# Mutating a minibinder against Tctex-type 3

The target is mouse dynein light chain Tctex-type 3.

Target sequence: MEGYQRPCDEVGFNADEAHNIVKECVDGVLGGNDYNENNINQWTASIVEQSITHLVKLGKAYKYIVTCAVVQRSPYGFHTASSCFWDTTSDGTCTIRWENRTMNCIVNVFAVAIVL

Starting binder sequence: GKRKIIIYFDFGGFKIPIIIYFDDDDDDDDDDEIFVSFFAYFKDADGKVFAIYTKIYVPKKKNN

A model of the two together, with the target as the first chain:
Amino acid sequence: MEGYQRPCDEVGFNADEAHNIVKECVDGVLGGNDYNENNINQWTASIVEQSITHLVKLGKAYKYIVTCAVVQRSPYGFHTASSCFWDTTSDGTCTIRWENRTMNCIVNVFAVAIVL
Amino acid sequence: GKRKIIIYFDFGGFKIPIIIYFDDDDDDDDDDEIFVSFFAYFKDADGKVFAIYTKIYVPKKKNN
């Protein structure tokens, strides 16, 4: 019985916990900065690396896929969608949307449970 | 079990798919962690630059 015997706040992937971890990483990297073409590559990598480091520290049995997109804010909009063919009882995802006056950032976390 | 994850980004009509497959048949008794990363950099017709970074982490198997 996967997940049924755990506390309610730990049933399956804890999206709220992951969201908070990633949001702090994004705030730390992008906070106080304006869009800069020369930094965008380093920022996206730093966000993903820090997010994975903190997610791994939770000690949960997951494989993680983390993707970060940073784009200059514009009137054209910025959209993302995902589709997952996986185990809906054990796997999970969360999406962190962040913006300031000059840029948008979206981080997707996909957690794939390791079957033990 | 097999997993397929598709992520779409749409930047003003410029659509970028990322497709990731996982397969559990790899006998992942590996003692080493696995990191796979890839980076994509795009410039739209207006010269706007955006970057996408993806990293896949597979922890090493632990004997509990």

However plausible they look, the structures and binding effects that follow are predictions, not measurements.

## 1. Positions 3 and 5

Does a binder with leucine in place of Arg3 and arginine in place of Ile5 favour binding or disfavour it? It is predicted to disfavour it, so the starting design remains the template, our best so far. Arg3 forms a salt bridge with target Asp91, and Ile5 nestles against target Cys84, Trp86 and Phe110. The mutant cannot be placed reliably, but losing that bridge or burying a charge could be responsible.

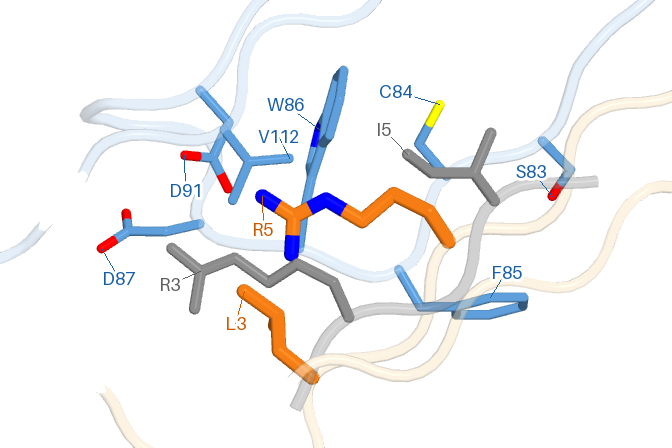
Leucine for Arg3 and arginine for Ile5, overlaid on the template near target Trp86 and Asp91, with old side chains gray, new ones orange and target residues blue. Each close-up shows one of several predicted models, with close polar atoms joined by dashes; the description keeps to bonds found in a majority of the models.

## 2. Positions 11 and 53

Do tyrosine in place of Phe11 and arginine in place of Tyr53 reduce binding? Yes, predicted binding falls. Phe11 touches target Val71 and Phe78, while Tyr53 lies along the target helix at Thr44, Ala45 and Val48 and hydrogen-bonds to its Glu49. No dependable complex emerges; these patches may resist added polarity.

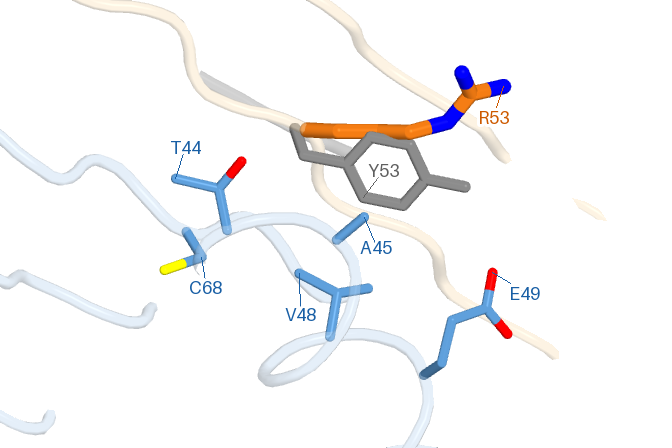
Arginine for Tyr53, overlaid on the template near target Val48 and Glu49.

## 3. Positions 3 and 4

Are lysine in place of Arg3 and glutamate in place of Lys4 predicted to strengthen or weaken binding? To strengthen it, and both enter the template. Lys3 preserves the contacts with target Trp86, Val112 and Asp91. Glu4 keeps the backbone hydrogen bond to target Phe85 but stops packing against it, and binder Phe9 now reaches target Ile106. These shifts do not clearly explain the gain.

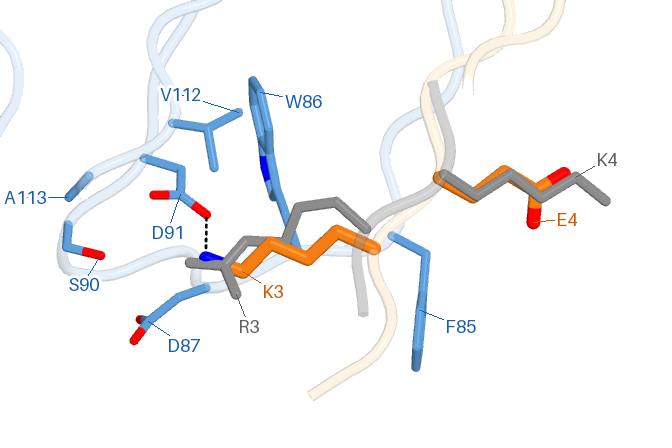
Lysine for Arg3 and glutamate for Lys4, near target Phe85, Trp86 and Asp91.

## 4. Positions 48 and 57

True or false: with leucine in place of Lys48 and glutamate in place of Tyr57, the mutant binds less well than the template? True, by a wide predicted margin. Lys48 leans on target Val71, and Tyr57 covers target Ile52, Val56 and Tyr64. The new contacts are uncertain, but a carboxylate probably suits that greasy patch poorly.

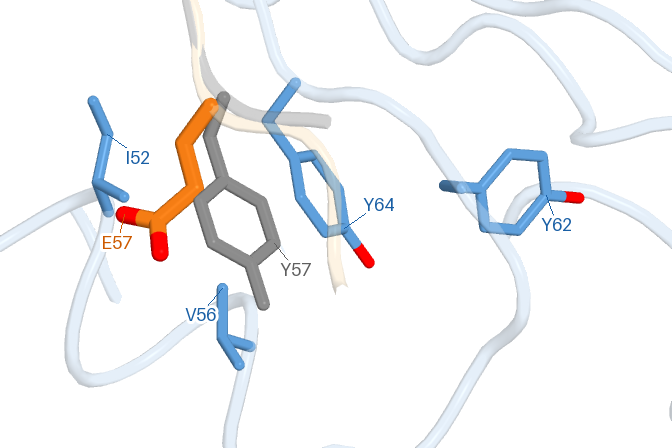
Glutamate for Tyr57, near target Ile52, Val56 and Tyr64.

## 5. Positions 5 and 39

Do tyrosine in place of Ile5 and serine in place of Phe39 favour binding or disfavour it? They strongly disfavour it in the prediction, which settles on no clear arrangement. Tyrosine may crowd the site by target Trp86, while serine is probably too short to reproduce Phe39's packing against target Asn41.

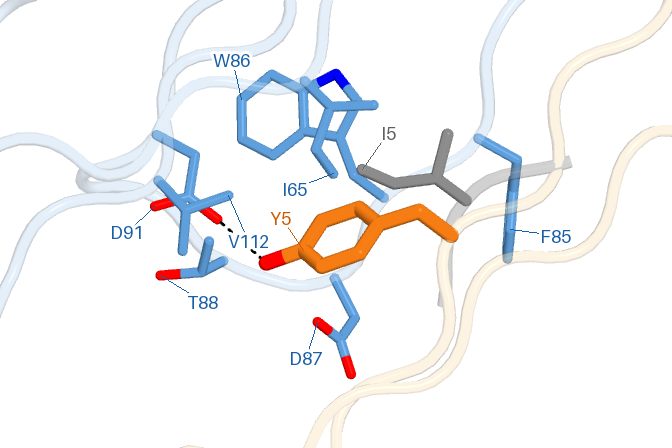
Tyrosine for Ile5, near target Trp86 and Val112.

## 6. Positions 22 and 46

Do valine in place of Phe22 and asparagine in place of Asp46 reduce binding? Yes, computed binding drops sharply. Phe22 rests on target Ile65 and Val112, whereas Asp46 only grazes target Tyr76. Losing the ring seems the likelier cause, though there is no trustworthy mutant structure to check.

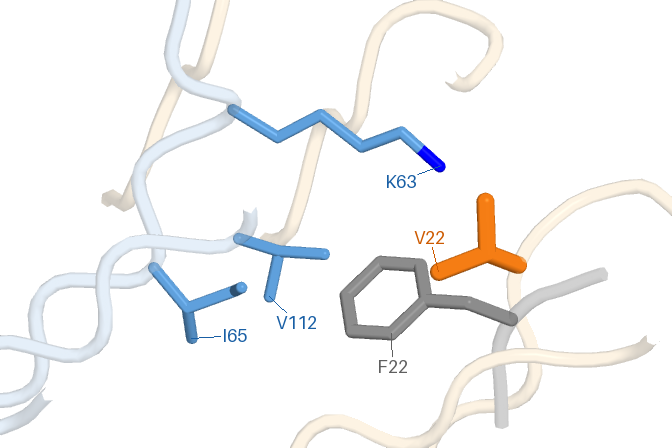
Valine for Phe22, overlaid on the template near target Ile65 and Val112.

## 7. Positions 9 and 55

Are leucine in place of Phe9 and alanine in place of Lys55 predicted to strengthen or weaken binding? To weaken it greatly. Phe9 spans target Thr67, Ala69, Phe78, Thr80 and Ile106; Lys55 touches target Ile52 and pairs with target Glu49. The mutant's placement is unresolved, but alanine cannot form that salt bridge, and leucine offers less surface.

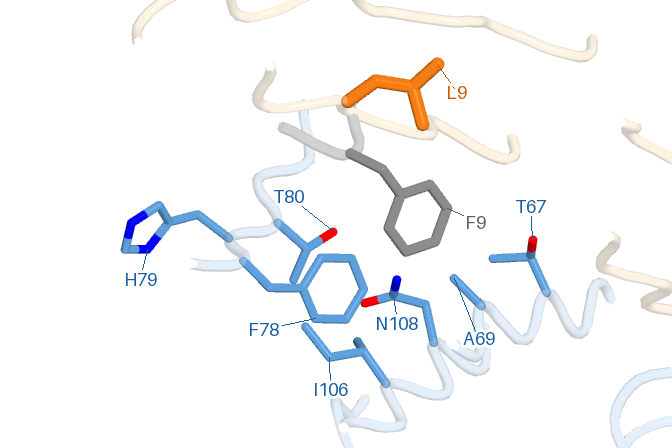
Leucine for Phe9, overlaid on the template near target Ala69, Phe78 and Thr80.

## 8. Positions 6 and 43

True or false: with leucine in place of both Ile6 and Lys43, binding falls below the template's? True, it is predicted to be weaker, with no convincing complex. Ile6 bonds to target Ser83 through its backbone, which leucine could also do. Removing Lys43's salt bridge to target Glu37 may therefore matter more.

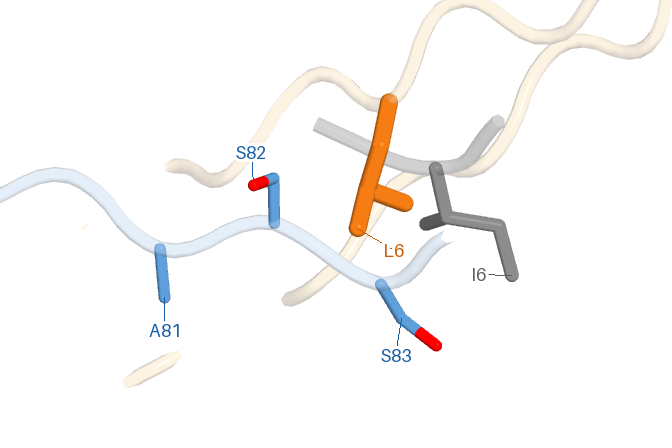
Leucine for Ile6, overlaid on the template near target Ser83.

## 9. Positions 5 and 51

Do phenylalanine in place of Ile5 and tyrosine in place of Ala51 favour binding or disfavour it? They disfavour predicted binding. Ile5 already meets target Trp86 and Phe110, and Ala51 sits against target Ile40. Large rings might overfill either site, although the mutant's position is too uncertain to tell.

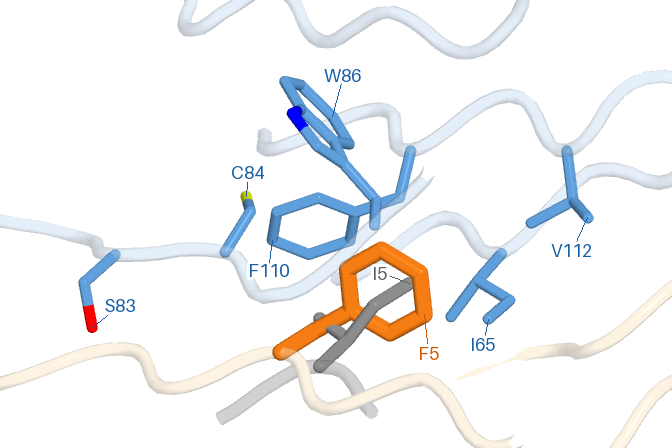
Phenylalanine for Ile5, near target Cys84, Trp86 and Phe110.

## 10. Positions 7 and 22

Do asparagine in place of Ile7 and histidine in place of Phe22 reduce binding? Yes, the modelled loss is large. Ile7 contacts target Thr67 and Phe110, and Phe22 covers target Ile65 and Val112. The mutant finds no reliable fit, perhaps because polar groups shed water here without finding enough hydrogen-bonding partners.

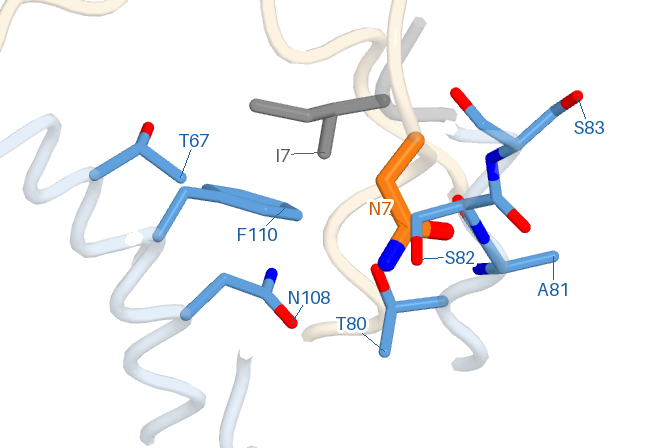
Asparagine for Ile7, overlaid on the template near target Thr67 and Phe110.

## 11. Positions 3 and 6

Are phenylalanine in place of Lys3 and leucine in place of Ile6 predicted to strengthen or weaken binding? To weaken it. Leu6 keeps the backbone bond to target Ser83. Phe3 gives up target Trp86 and the Asp91 salt bridge, retains target Val112, and joins binder Ile5 on target Ile65, which binder Ile20 and Phe22 leave. The rearranged packing apparently fails to repay the lost charge pair.

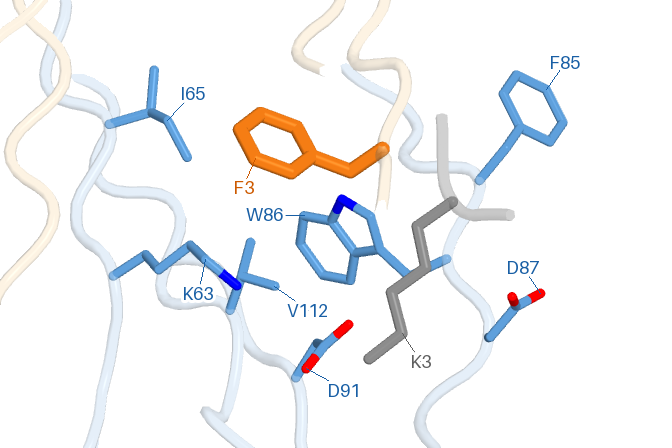
Phenylalanine for Lys3, near target Ile65, Asp91 and Val112.

## 12. Positions 8 and 51

True or false: with isoleucine in place of Tyr8 and glutamine in place of Ala51, the mutant no longer matches the template? True, it is expected to bind less well. Ile8 retains the backbone bonds to target Thr80 and Ala81, and Gln51 adds a hydrogen bond to target Asn41. However, binder Tyr41 stops packing against that asparagine, and binder Tyr57 against target Tyr64, losses that may outweigh the new bond.

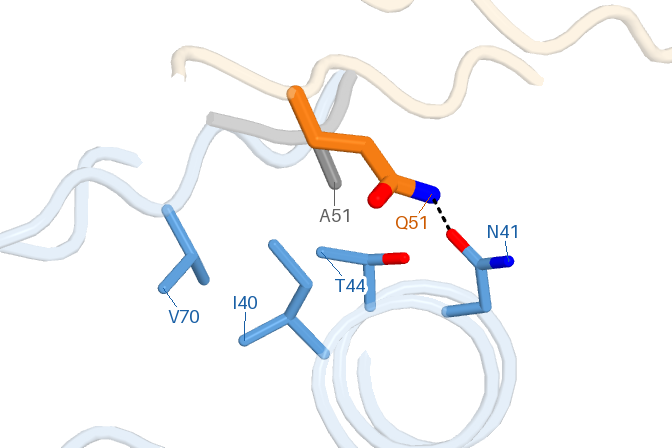
Glutamine for Ala51, near target Ile40 and Asn41.

## 13. Positions 17 and 51

Do lysine in place of Pro17 and valine in place of Ala51 favour binding or disfavour it? They are predicted to favour it, and both join the template. Val51 keeps target Ile40 and reaches target Thr44, perhaps fitting where tyrosine and glutamine are too long, though binder Phe9 and Tyr41 lose some packing. Position 17 makes no lasting target contact, but removing proline could steady its strand, so either mutation may help.

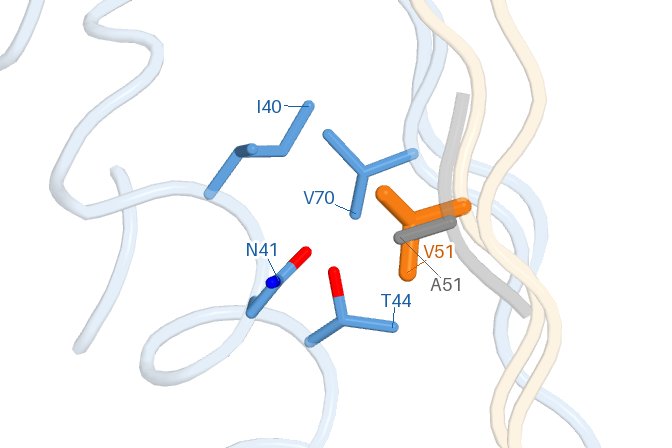
Valine for Ala51, near target Ile40 and Thr44.

## 14. Positions 7 and 48

Do tyrosine in place of Ile7 and proline in place of Lys48 reduce binding? Yes, predicted binding falls steeply, leaving the complex ill defined. Tyrosine may be too bulky between target Thr67 and Phe110. Proline removes a lysine that now touches target Gln72 and Ser74, and could distort the binder's strand.

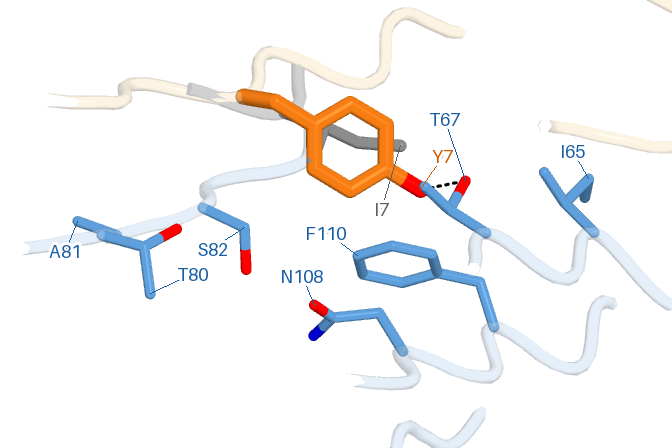
Tyrosine for Ile7, near target Thr67 and Phe110.

## 15. Positions 6 and 27

Are threonine in place of Ile6 and leucine in place of Asp27 predicted to strengthen or weaken binding? To strengthen it greatly, so both are carried forward. Thr6, well suited to a strand, keeps the backbone bond to target Ser83. Asp27 has no stable partner, but Leu27's backbone bonds to target Lys63, which also gains a hydrogen bond and salt bridge from binder Asp24. Some contacts elsewhere lapse, yet a better-seated loop may explain the gain; neither mutation is tested alone.

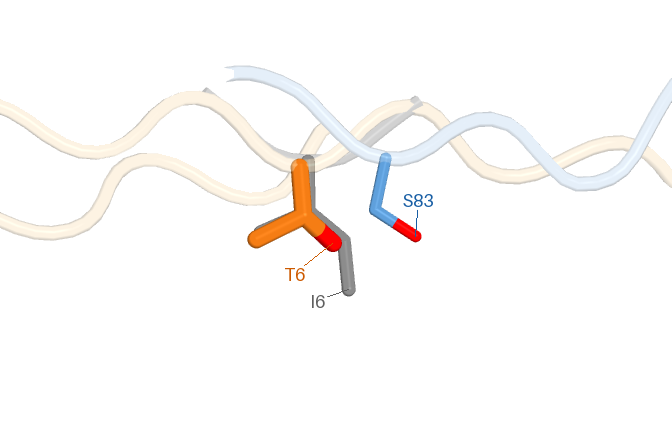
Threonine for Ile6, near target Ser83.

## 16. Positions 11 and 53

True or false: with leucine in place of both Phe11 and Tyr53, the mutant binds less well than the template? True, far less well by prediction. The leucines pack against the same target residues as the rings, but Tyr53's hydrogen bond to target Glu49 disappears, as do the loop's backbone bonds to target Lys63. New contacts, including a salt bridge from binder Asp28 to that lysine, seem not to compensate.

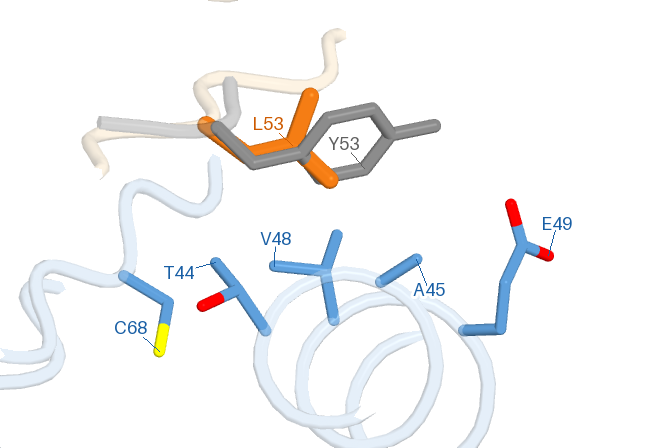
Leucine for Tyr53, near target Thr44, Val48 and Glu49.

## 17. Positions 8 and 22

Do isoleucine in place of Tyr8 and valine in place of Phe22 favour binding or disfavour it? They heavily disfavour computed binding. Ile8 keeps its backbone bonds but loses packing against target Ala81, while Val22 still touches target Ile65 and Val112. Binder Asp24 and Leu27 release target Lys63 as binder Asp23 engages it, suggesting that the smaller side chains let the loop shift unfavourably.

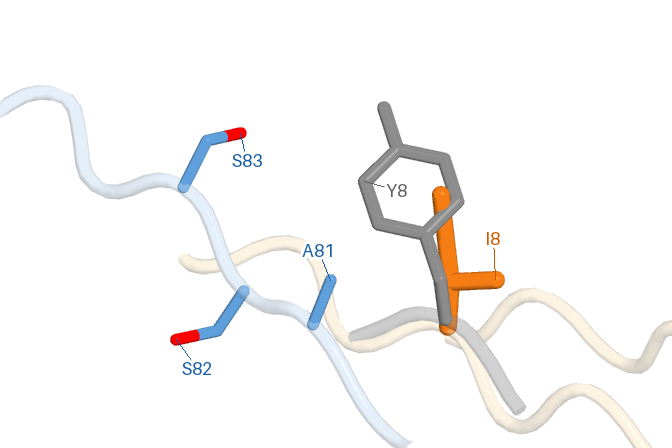
Isoleucine for Tyr8, near target Ala81, Ser82 and Ser83.

## What the target wants

Mutant 15 is the best overall, with far stronger predicted binding than the start. It carries Lys3, Glu4, Thr6, Lys17, Leu27 and Val51.

Final sequence: GKKEITIYFDFGGFKIKIIIYFDDDDLDDDDDEIFVSFFAYFKDADGKVFVIYTKIYVPKKKNN

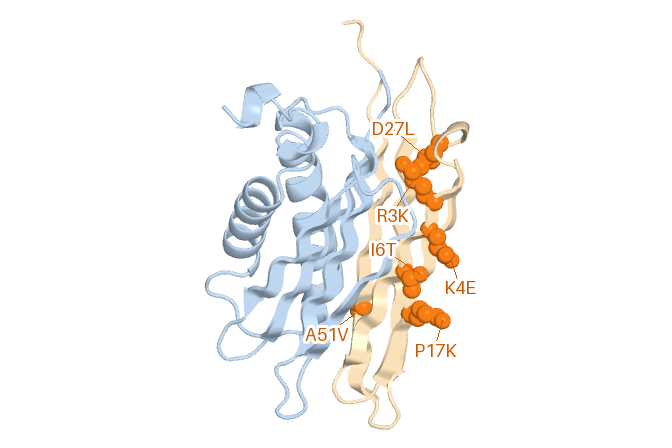
The final complex, with the target pale blue, the binder pale orange and side chains that differ from the start as orange spheres.

The predictions favour binder strands that pair backbone to backbone with target residues 79–85 and 64–68. Because mutations come in pairs, side-chain preferences are inferences: isoleucine at binder positions 5 and 7, aromatic rings at 8, 9, 11, 22, 53 and 57, and compact branched residues at 6 and 51. Around this packing, they favour a positive charge at 3 for target Asp91, binder Tyr53 and Lys55 for target Glu49, and a loop that holds target Lys63.

They discourage putting charged or polar groups on the hydrophobic patches, shrinking the binder's interface rings, removing its salt bridges, crowding positions 5, 7 and 51 with aromatics, and placing proline within a strand.